Recognition of DsrE by a helical minibinder

The target is the sulfur reduction protein DsrE from Nitrospirales, or possibly one domain of it. Its site centres on a strand near the C terminus and the neighbouring helices, where hydrophobic side chains lie among arginines.

Target sequence: MQKKTLGILLSTPPAHRNTAVALGLLQVAGERNIIVSLYLIDDGVHHLSTPSFSEFRCPHVKLFVCAYGCMQRQIPSSSTDKDIVFCGLVILSNIIRGTDRFLALN

Starting binder, 82 residues in four helices: MTRERFLRAKRANREFADSLRDAGEDEMLERILEDEDAPLFNIYAAYYVLRRWARYFEKGIPSEEDYRAYLELLRYLRELLN

In silico complex, binder last:
């Protein structure tokens, strides 16, 4: 039996309504054994600097952050956290093409 | 490339994402996984990402590996639009 996968692109800042949608999706995905690849792009990289970012850290969630978005916003990408992958388009392209469903929260 | 299909994918993705705000959490995931318009979401996502990286390339920032991935994603989008 193959586990289903969901890709999420989150491009909006922490104060945006999409944050609650993303967190809700992560919770229900975990309840249904769905692996989520969450890619923070554009203003979504600001989630790294929020106290509530720990809510994205779940065993079923793979966290990816756009290094270029961080660079343009002068956000350090030298995290020692091994659960966060700072990356570019190679990984994002693979996620978009490889997940069973992909949703952009713009 | 069929512009109409892209515009439909963009509208579907935005309307779907907006509708999730009003849905209960239990229903959000089923809507995503069972949505008949799921291929259209990938079309919109690929287009959005390609547009974003095109601007990064204009600034000379991304690596050569990202450029190869850009071409692969562009090919993927072309296949979905056909």
């Amino acid at each position: 039996m193959q586990k289903k996968t969901l890709g999420i692109l989150l491009s909006t800042p922490p104060a945006h309504r999409n944050t609650a949608v993303a967190l809700g999706l992560l919770q229900v995905a975990g309840e249904r054994n769905i692996i989520v690849s969450l890619y923070l792009i554009d203003d979504g990289v600001h989630h790294l600097s929020t106290p509530s970012f720990s809510e994205f850290r779940c065993p079923h969630v793979k966290l990816f952050v756009c290094a270029y978005g961080c660079m343009q916003r002068q956000i350090p990408s030298s995290s020692t956290d091994k659960d966060i992958v700072f990356c570019g388009l190679v990984i994002l392209s693979n996620i978009i093409r490889g997940t069973d469903r992909f949703l952009a929260l713009n | 490339m069929t512009r109409e299909r892209f515009l439909r994918a963009k509208r579907a993705n935005r309307e779907f994402a907006d509708s999730l705000r009003d849905a209960g959490e239990d229903e959000m995931l089923e809507r995503i996984l069972e949505d008949e318009d799921a291929p259209l979401f990938n079309i919109y996502a690929a287009y959005y990402v390609l547009r974003r990286w095109a601007r990064y390339f204009e600034k000379g920032i991304p690596s050569e590996e990202d450029y190869r991935a850009y071409l692969e994603l562009l090919r993927y989008l072309r296949e979905l639009l056909n």

Binder helices 1 and 2 cover the target from Arg17 to Ile34, helix 3 runs from target Arg101 toward Asp42 and Tyr68, and helix 4 lies along target Leu89 to Arg97. All structures and binding effects described here are computed, not measured. Each design edits the parent, the best binder so far.

D26Q+I32Q+Y48K ranks worse than the starting binder. In the parent, Ile32 of helix 2 rests against target Leu25, Arg101 and Leu103, Tyr48 of helix 3 hydrogen-bonds to target Asp42, and loop residue Asp26 sits near target Glu31. The design cannot be placed reliably, but losing hydrophobic surface may outweigh any relief of repulsion between Asp26 and that glutamate.

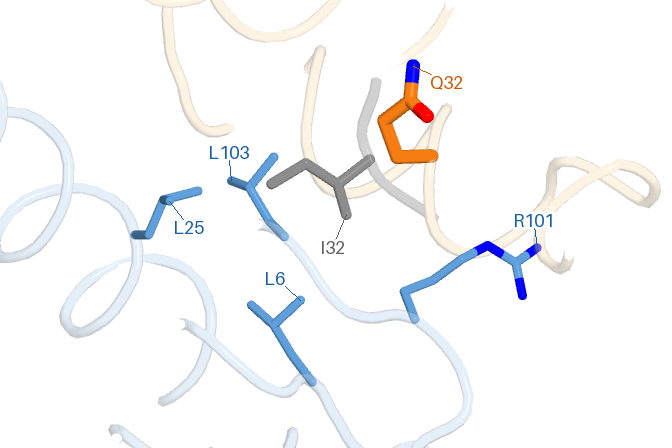
I32Q is shown with the old side chain gray, the new one orange, and target Leu25, Arg101 and Leu103 blue. These views use one predicted model apiece and draw its polar contacts as dashes; a bond that most other predictions lack is treated as absent in the text.

With N42E+A45L+D66G, predicted binding is greatly reduced. Glycine removes the helix 4 carboxylate that hydrogen-bonds to target Tyr68 and the backbone of Leu89 and Val90. The helix 3 edits bring charge and bulk near target Phe102. The resulting geometry is uncertain, and any of these could contribute.

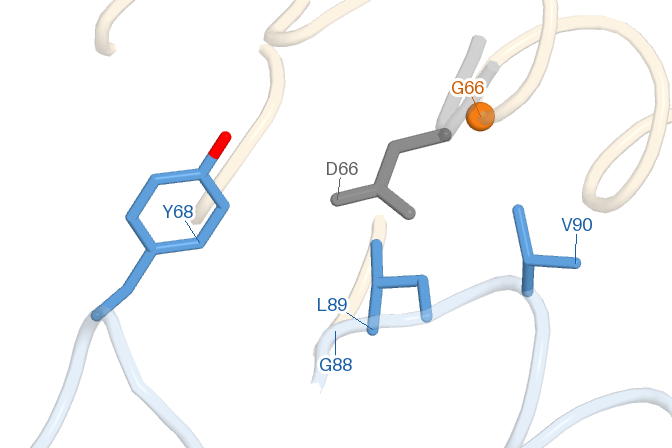
D66G is shown beside target Tyr68, Leu89 and Val90.

L33R+Y44F+A69S ranks far worse. No dependable complex emerges, but the parent suggests liabilities. Arginine replaces a leucine beside target Ile34 and the positive Arg101, phenylalanine lacks the hydroxyl to bond with target Asn106, and serine puts a polar group against target Leu89 and Val90.

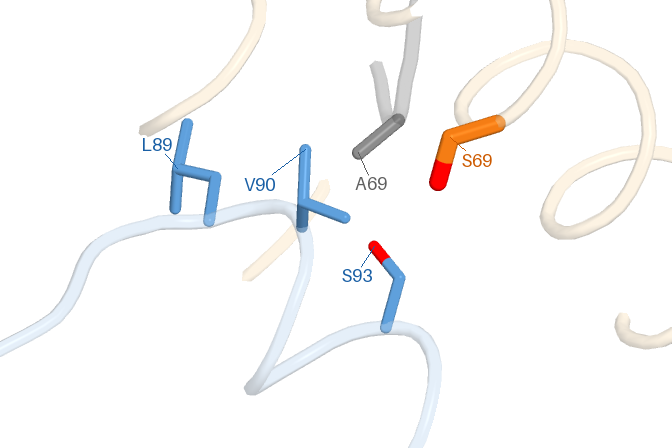
A69S appears with target Leu89, Val90 and Ser93.

The modelled interface deteriorates sharply with F16G+L73M+Y76F. Glycine removes a ring from target Leu103 and may loosen helix 1, while the other edits reshape the face of helix 4 against target Ser93, Ile96 and Arg97. Their effects cannot be separated, and the binder's placement is unresolved.

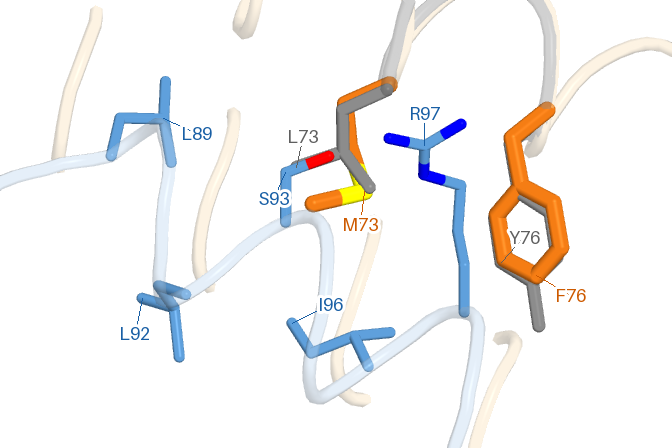
L73M+Y76F is drawn with target Ser93, Ile96 and Arg97.

E25K+I32V+L33F+E72K ranks better and becomes the parent. Binder Phe33 keeps the leucine's contacts and also reaches target Lys4, while Lys25 in the loop gains a hydrogen bond to target Gln27. These gains may offset two losses: the shorter Val32 leaves target Leu25 and Leu103, and Lys72 gives up a salt bridge to target Arg97.

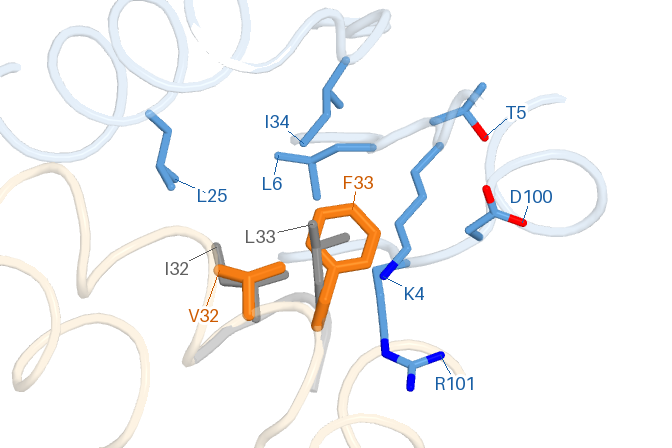
L33F+I32V is shown among target Lys4, Leu25, Ile34 and Arg101.

K25T+D26L+A69W+Y76I greatly reduces predicted binding. It replaces the lysine bonded to target Gln27, an aspartate now salt-bridged to target Arg32, and the ring lying on target Ile96 and Arg97. Tryptophan may also be too large beside target Val90, although the model is too uncertain to show this.

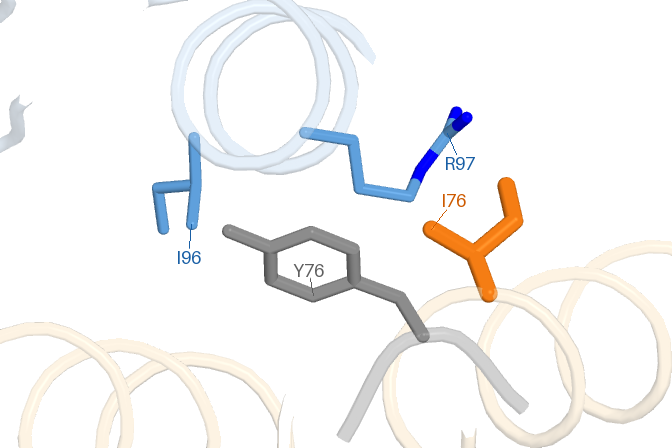
Y76I, overlaid on the parent's pose, appears with target Ile96 and Arg97.

For N13Y+L20V+F33D, the ranking is far worse. The parent's Asn13 hydrogen-bonds to the backbone of target Ala104, and its Leu20 touches target Val21. Besides altering both helix 1 residues, the design puts a carboxylate where a ring covers target Ile34, plausibly at a cost in desolvation. It has no reliable binding mode.

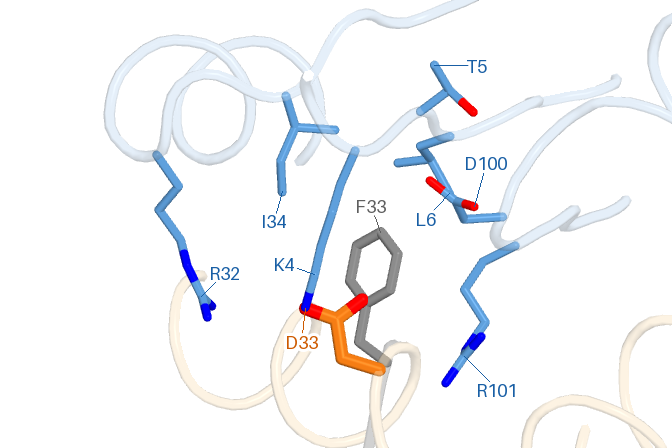
F33D is drawn with target Lys4, Ile34 and Arg101.

K25F+L29N+Y76A ranks far below the parent. Binder Leu29 of helix 2 nestles among target Val28, Ala29, Arg32 and Ile34, a largely nonpolar setting that probably suits asparagine poorly. The lysine at 25 and the ring at 76 also disappear, and the new arrangement remains doubtful.

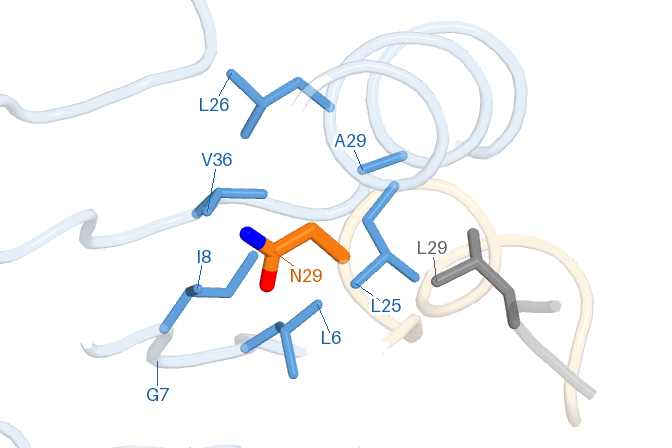
L29N, overlaid on the parent's pose, appears with target Leu6, Leu25 and Ala29.

Predicted binding is improved by A46T+Y76F, and both edits are carried forward. Thr46 only grazes target Ile96, as alanine does, and Phe76 keeps the tyrosine's contacts with target Ile96 and Arg97, so local contacts do not explain the gain. Farther away, binder Trp53 adds contacts with target Cys66, Tyr68 and Leu92, suggesting that helix 3 settles differently.

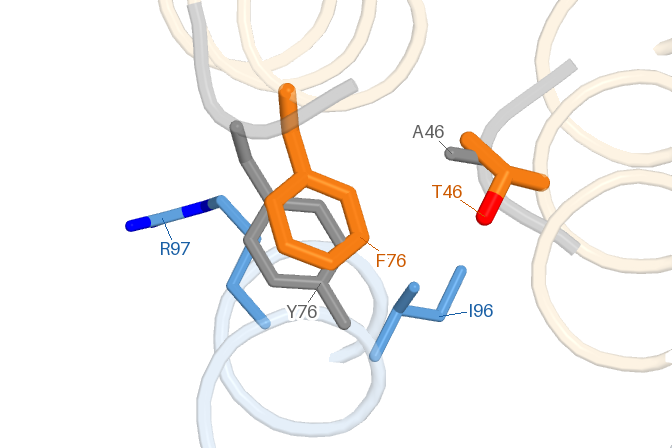
A46T+Y76F is shown beside target Ile96 and Arg97.

R52P+L73F ranks worse. Phe73 extends the leucine's reach to target Leu89 and Leu92, but Pro52 forfeits a salt bridge to target Asp42. Proline may also distort helix 3, whose Tyr44 and Ala45 lose contact with target Asn106 and Phe102, respectively.

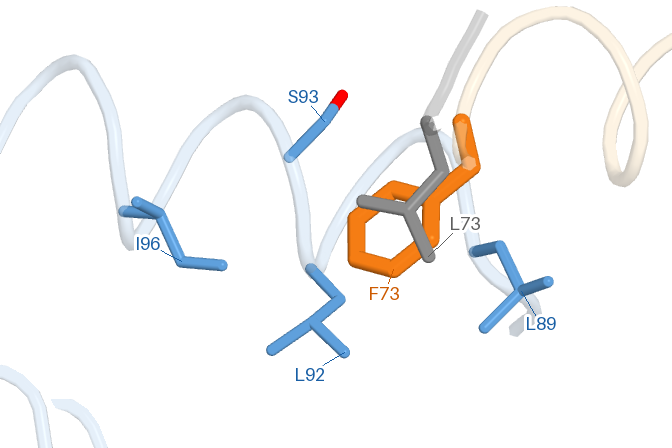
L73F, with the parent overlaid on the new pose, appears among target Leu89, Leu92, Ser93 and Ile96.

With D66V+F76E, the modelled interface deteriorates. Valine cannot reproduce the aspartate's hydrogen bonds to target Tyr68, Leu89 and Val90. Glu76 forms a salt bridge with target Arg97 but leaves target Ile96, and the new ion pair apparently does not cover the combined losses.

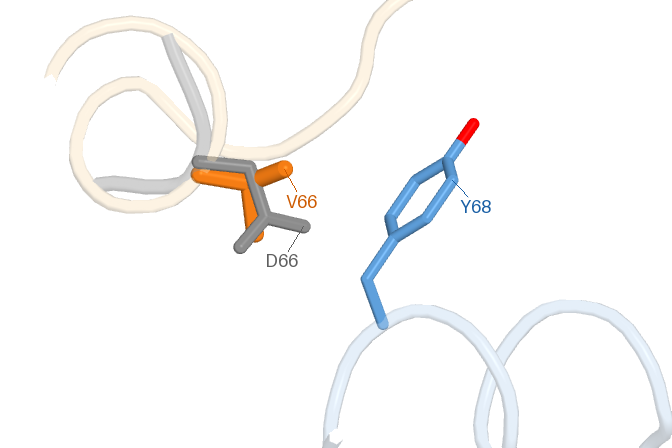
D66V, with the parent overlaid on the new pose, appears beside target Tyr68.

N42H+Y48F+W53F improves the modelled interface and gives the new parent. His42 retains the asparagine's hydrogen bond to the backbone of target Phe102, adds another to that of Ile96, and touches target Arg101. Phe48 loses the bond to target Asp42, which binder Tyr56 now supplies, and the smaller Phe53 still meets target Ile41 and Leu89. The added backbone bond may help, but no edit is tested alone.

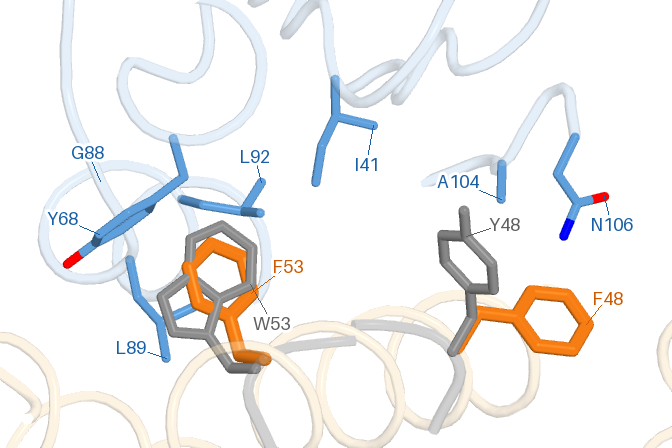
Y48F+W53F is drawn with target Ile41, Tyr68, Leu89 and Asn106.

Predicted binding is much reduced with F48L+D66S+L73I. Leu48 only brushes target Asn106, Ser66 loses the aspartate's hydrogen bonds, and the β-branched Ile73 no longer reaches target Ile96. Helices 3 and 4 both appear to fit less closely at the edited positions.

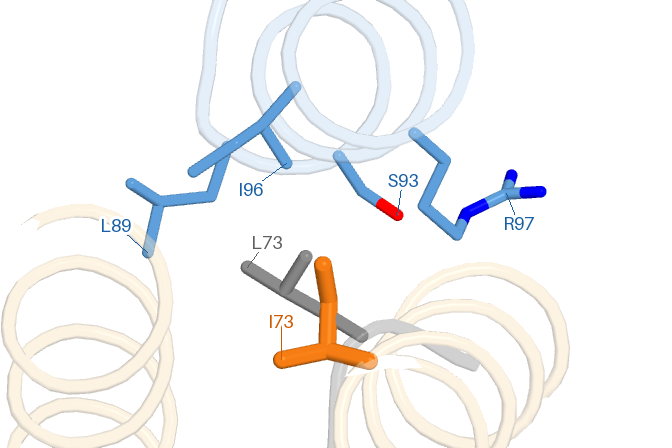
L73I is shown among target Leu89, Ser93, Ile96 and Arg97.

L29M+D66V+K72A leaves predicted binding essentially unchanged, so the parent stays. Met29 trades target Arg32 for the hydrophobic Leu6 and Leu25, and Ala72 removes a positive charge near target Arg97. Val66 again lacks the aspartate's hydrogen bonds, so either the other edits compensate or those bonds matter less than they seem to.

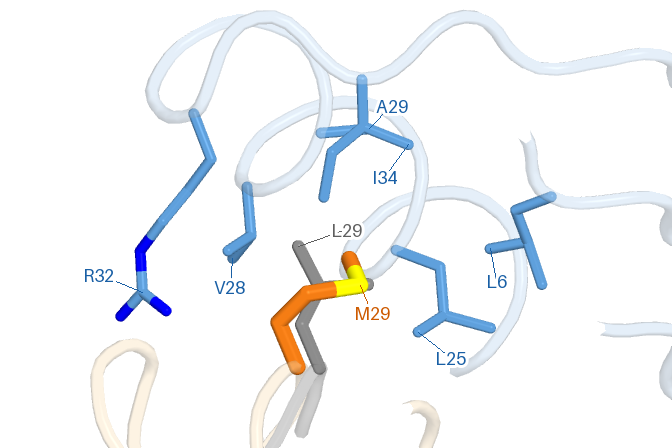
L29M appears with target Leu6, Leu25, Val28 and Ile34.

F33Y+P39S+F76W ranks far worse. Tyr33 adds a hydrogen bond to the backbone of target Thr5, and Trp76 keeps the phenylalanine's partners. However, Ser39 loses the proline's contact with target Arg101, and binder His42 loses its bond to target Phe102. A disturbed start to helix 3 is possible, though the contacts hardly explain so large a drop.

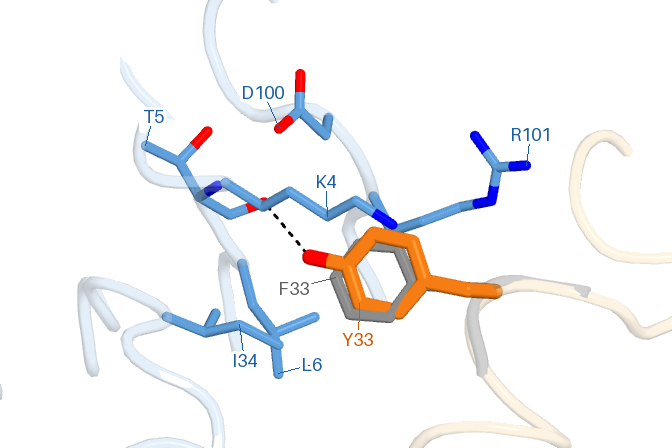
F33Y is drawn with target Lys4, Thr5, Ile34 and Arg101.

The modelled interface deteriorates markedly with A45Q+D66S. The parent's Ala45 fits against target Phe102 and Ala104, whereas glutamine hydrogen-bonds to target Asn106 instead. Ser66 makes no lasting contact. The new polar bonds seem a poor exchange for the close methyl fit and the aspartate together.

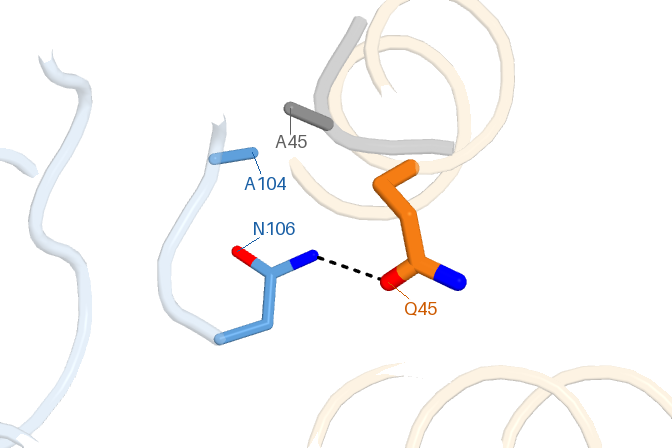
A45Q, with the parent overlaid on the new pose, appears beside target Ala104 and Asn106.

R21Y+Y56D+L74R ranks better and is kept. In helix 1, Tyr21 replaces a positive charge near target Arg17 with a ring lying across target Arg17, Ala20 and Val21. Asp56 gives up contacts with target Asp42 and Tyr68, and position 74 has no steady partner before or after. Tyr21 is therefore a plausible, though unisolated, source of the gain.

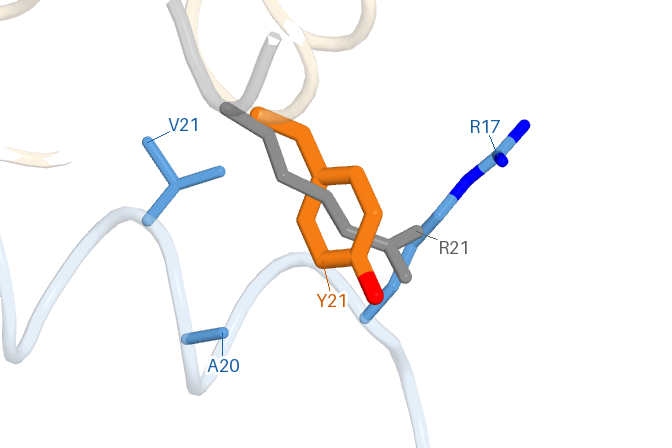
R21Y is shown beside target Arg17, Ala20 and Val21.

This design is the best overall and ranks far better than the start, with a confidently modelled interface. It carries R21Y+E25K+I32V+L33F+N42H+A46T+Y48F+W53F+Y56D+E72K+L74R+Y76F.

Final sequence: MTRERFLRAKRANREFADSLYDAGKDEMLERVFEDEDAPLFHIYATYFVLRRFARDFEKGIPSEEDYRAYLKLRRFLRELLN

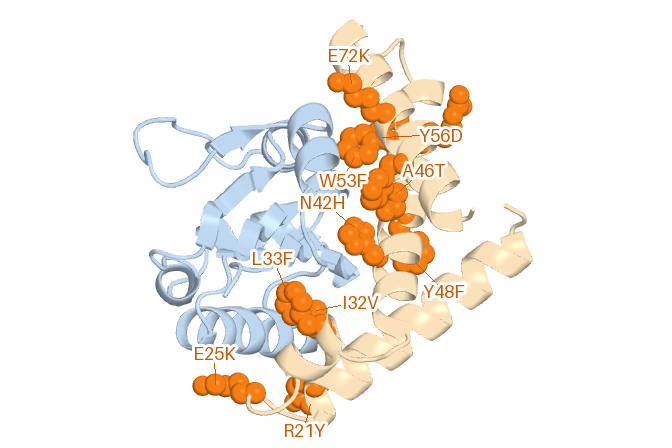
The final complex shows the target in pale blue and the binder in pale orange, with side chains that differ from the start as orange spheres.

Because the edits come in groups, preferences at single positions are inferences. Along the target strand, the predictions favor side chains that hydrogen-bond to backbone: binder Asn13 at target Ala104, and binder His42 at target Phe102 and nearby Ile96. Compact binder residues Pro39 and Ala45 lie against the same strand, and binder Phe16 covers target Leu103.

Around the strand, they favor mostly nonpolar cover: tyrosine at binder position 21 over target Arg17 and Val21, leucine or perhaps methionine at 29 and phenylalanine at 33 around target Ile34, an aromatic ring at 53 against target Ile41 and Leu89, and leucine at 73 with phenylalanine at 76 over target Ile96 and Arg97. Binder Lys25 and Arg52 supply polar partners for target Gln27 and Asp42. Binder Asp66 is reasonable to retain, although one design tolerates its loss and it has no steady contact in the final model.

The predictions disfavor designs that put polar groups at 29, 32 or 45, charges at 33 or 76, or glycine at 16 and proline at 52 within helices. An added hydrogen bond or salt bridge does not reliably make up for lost nonpolar fit.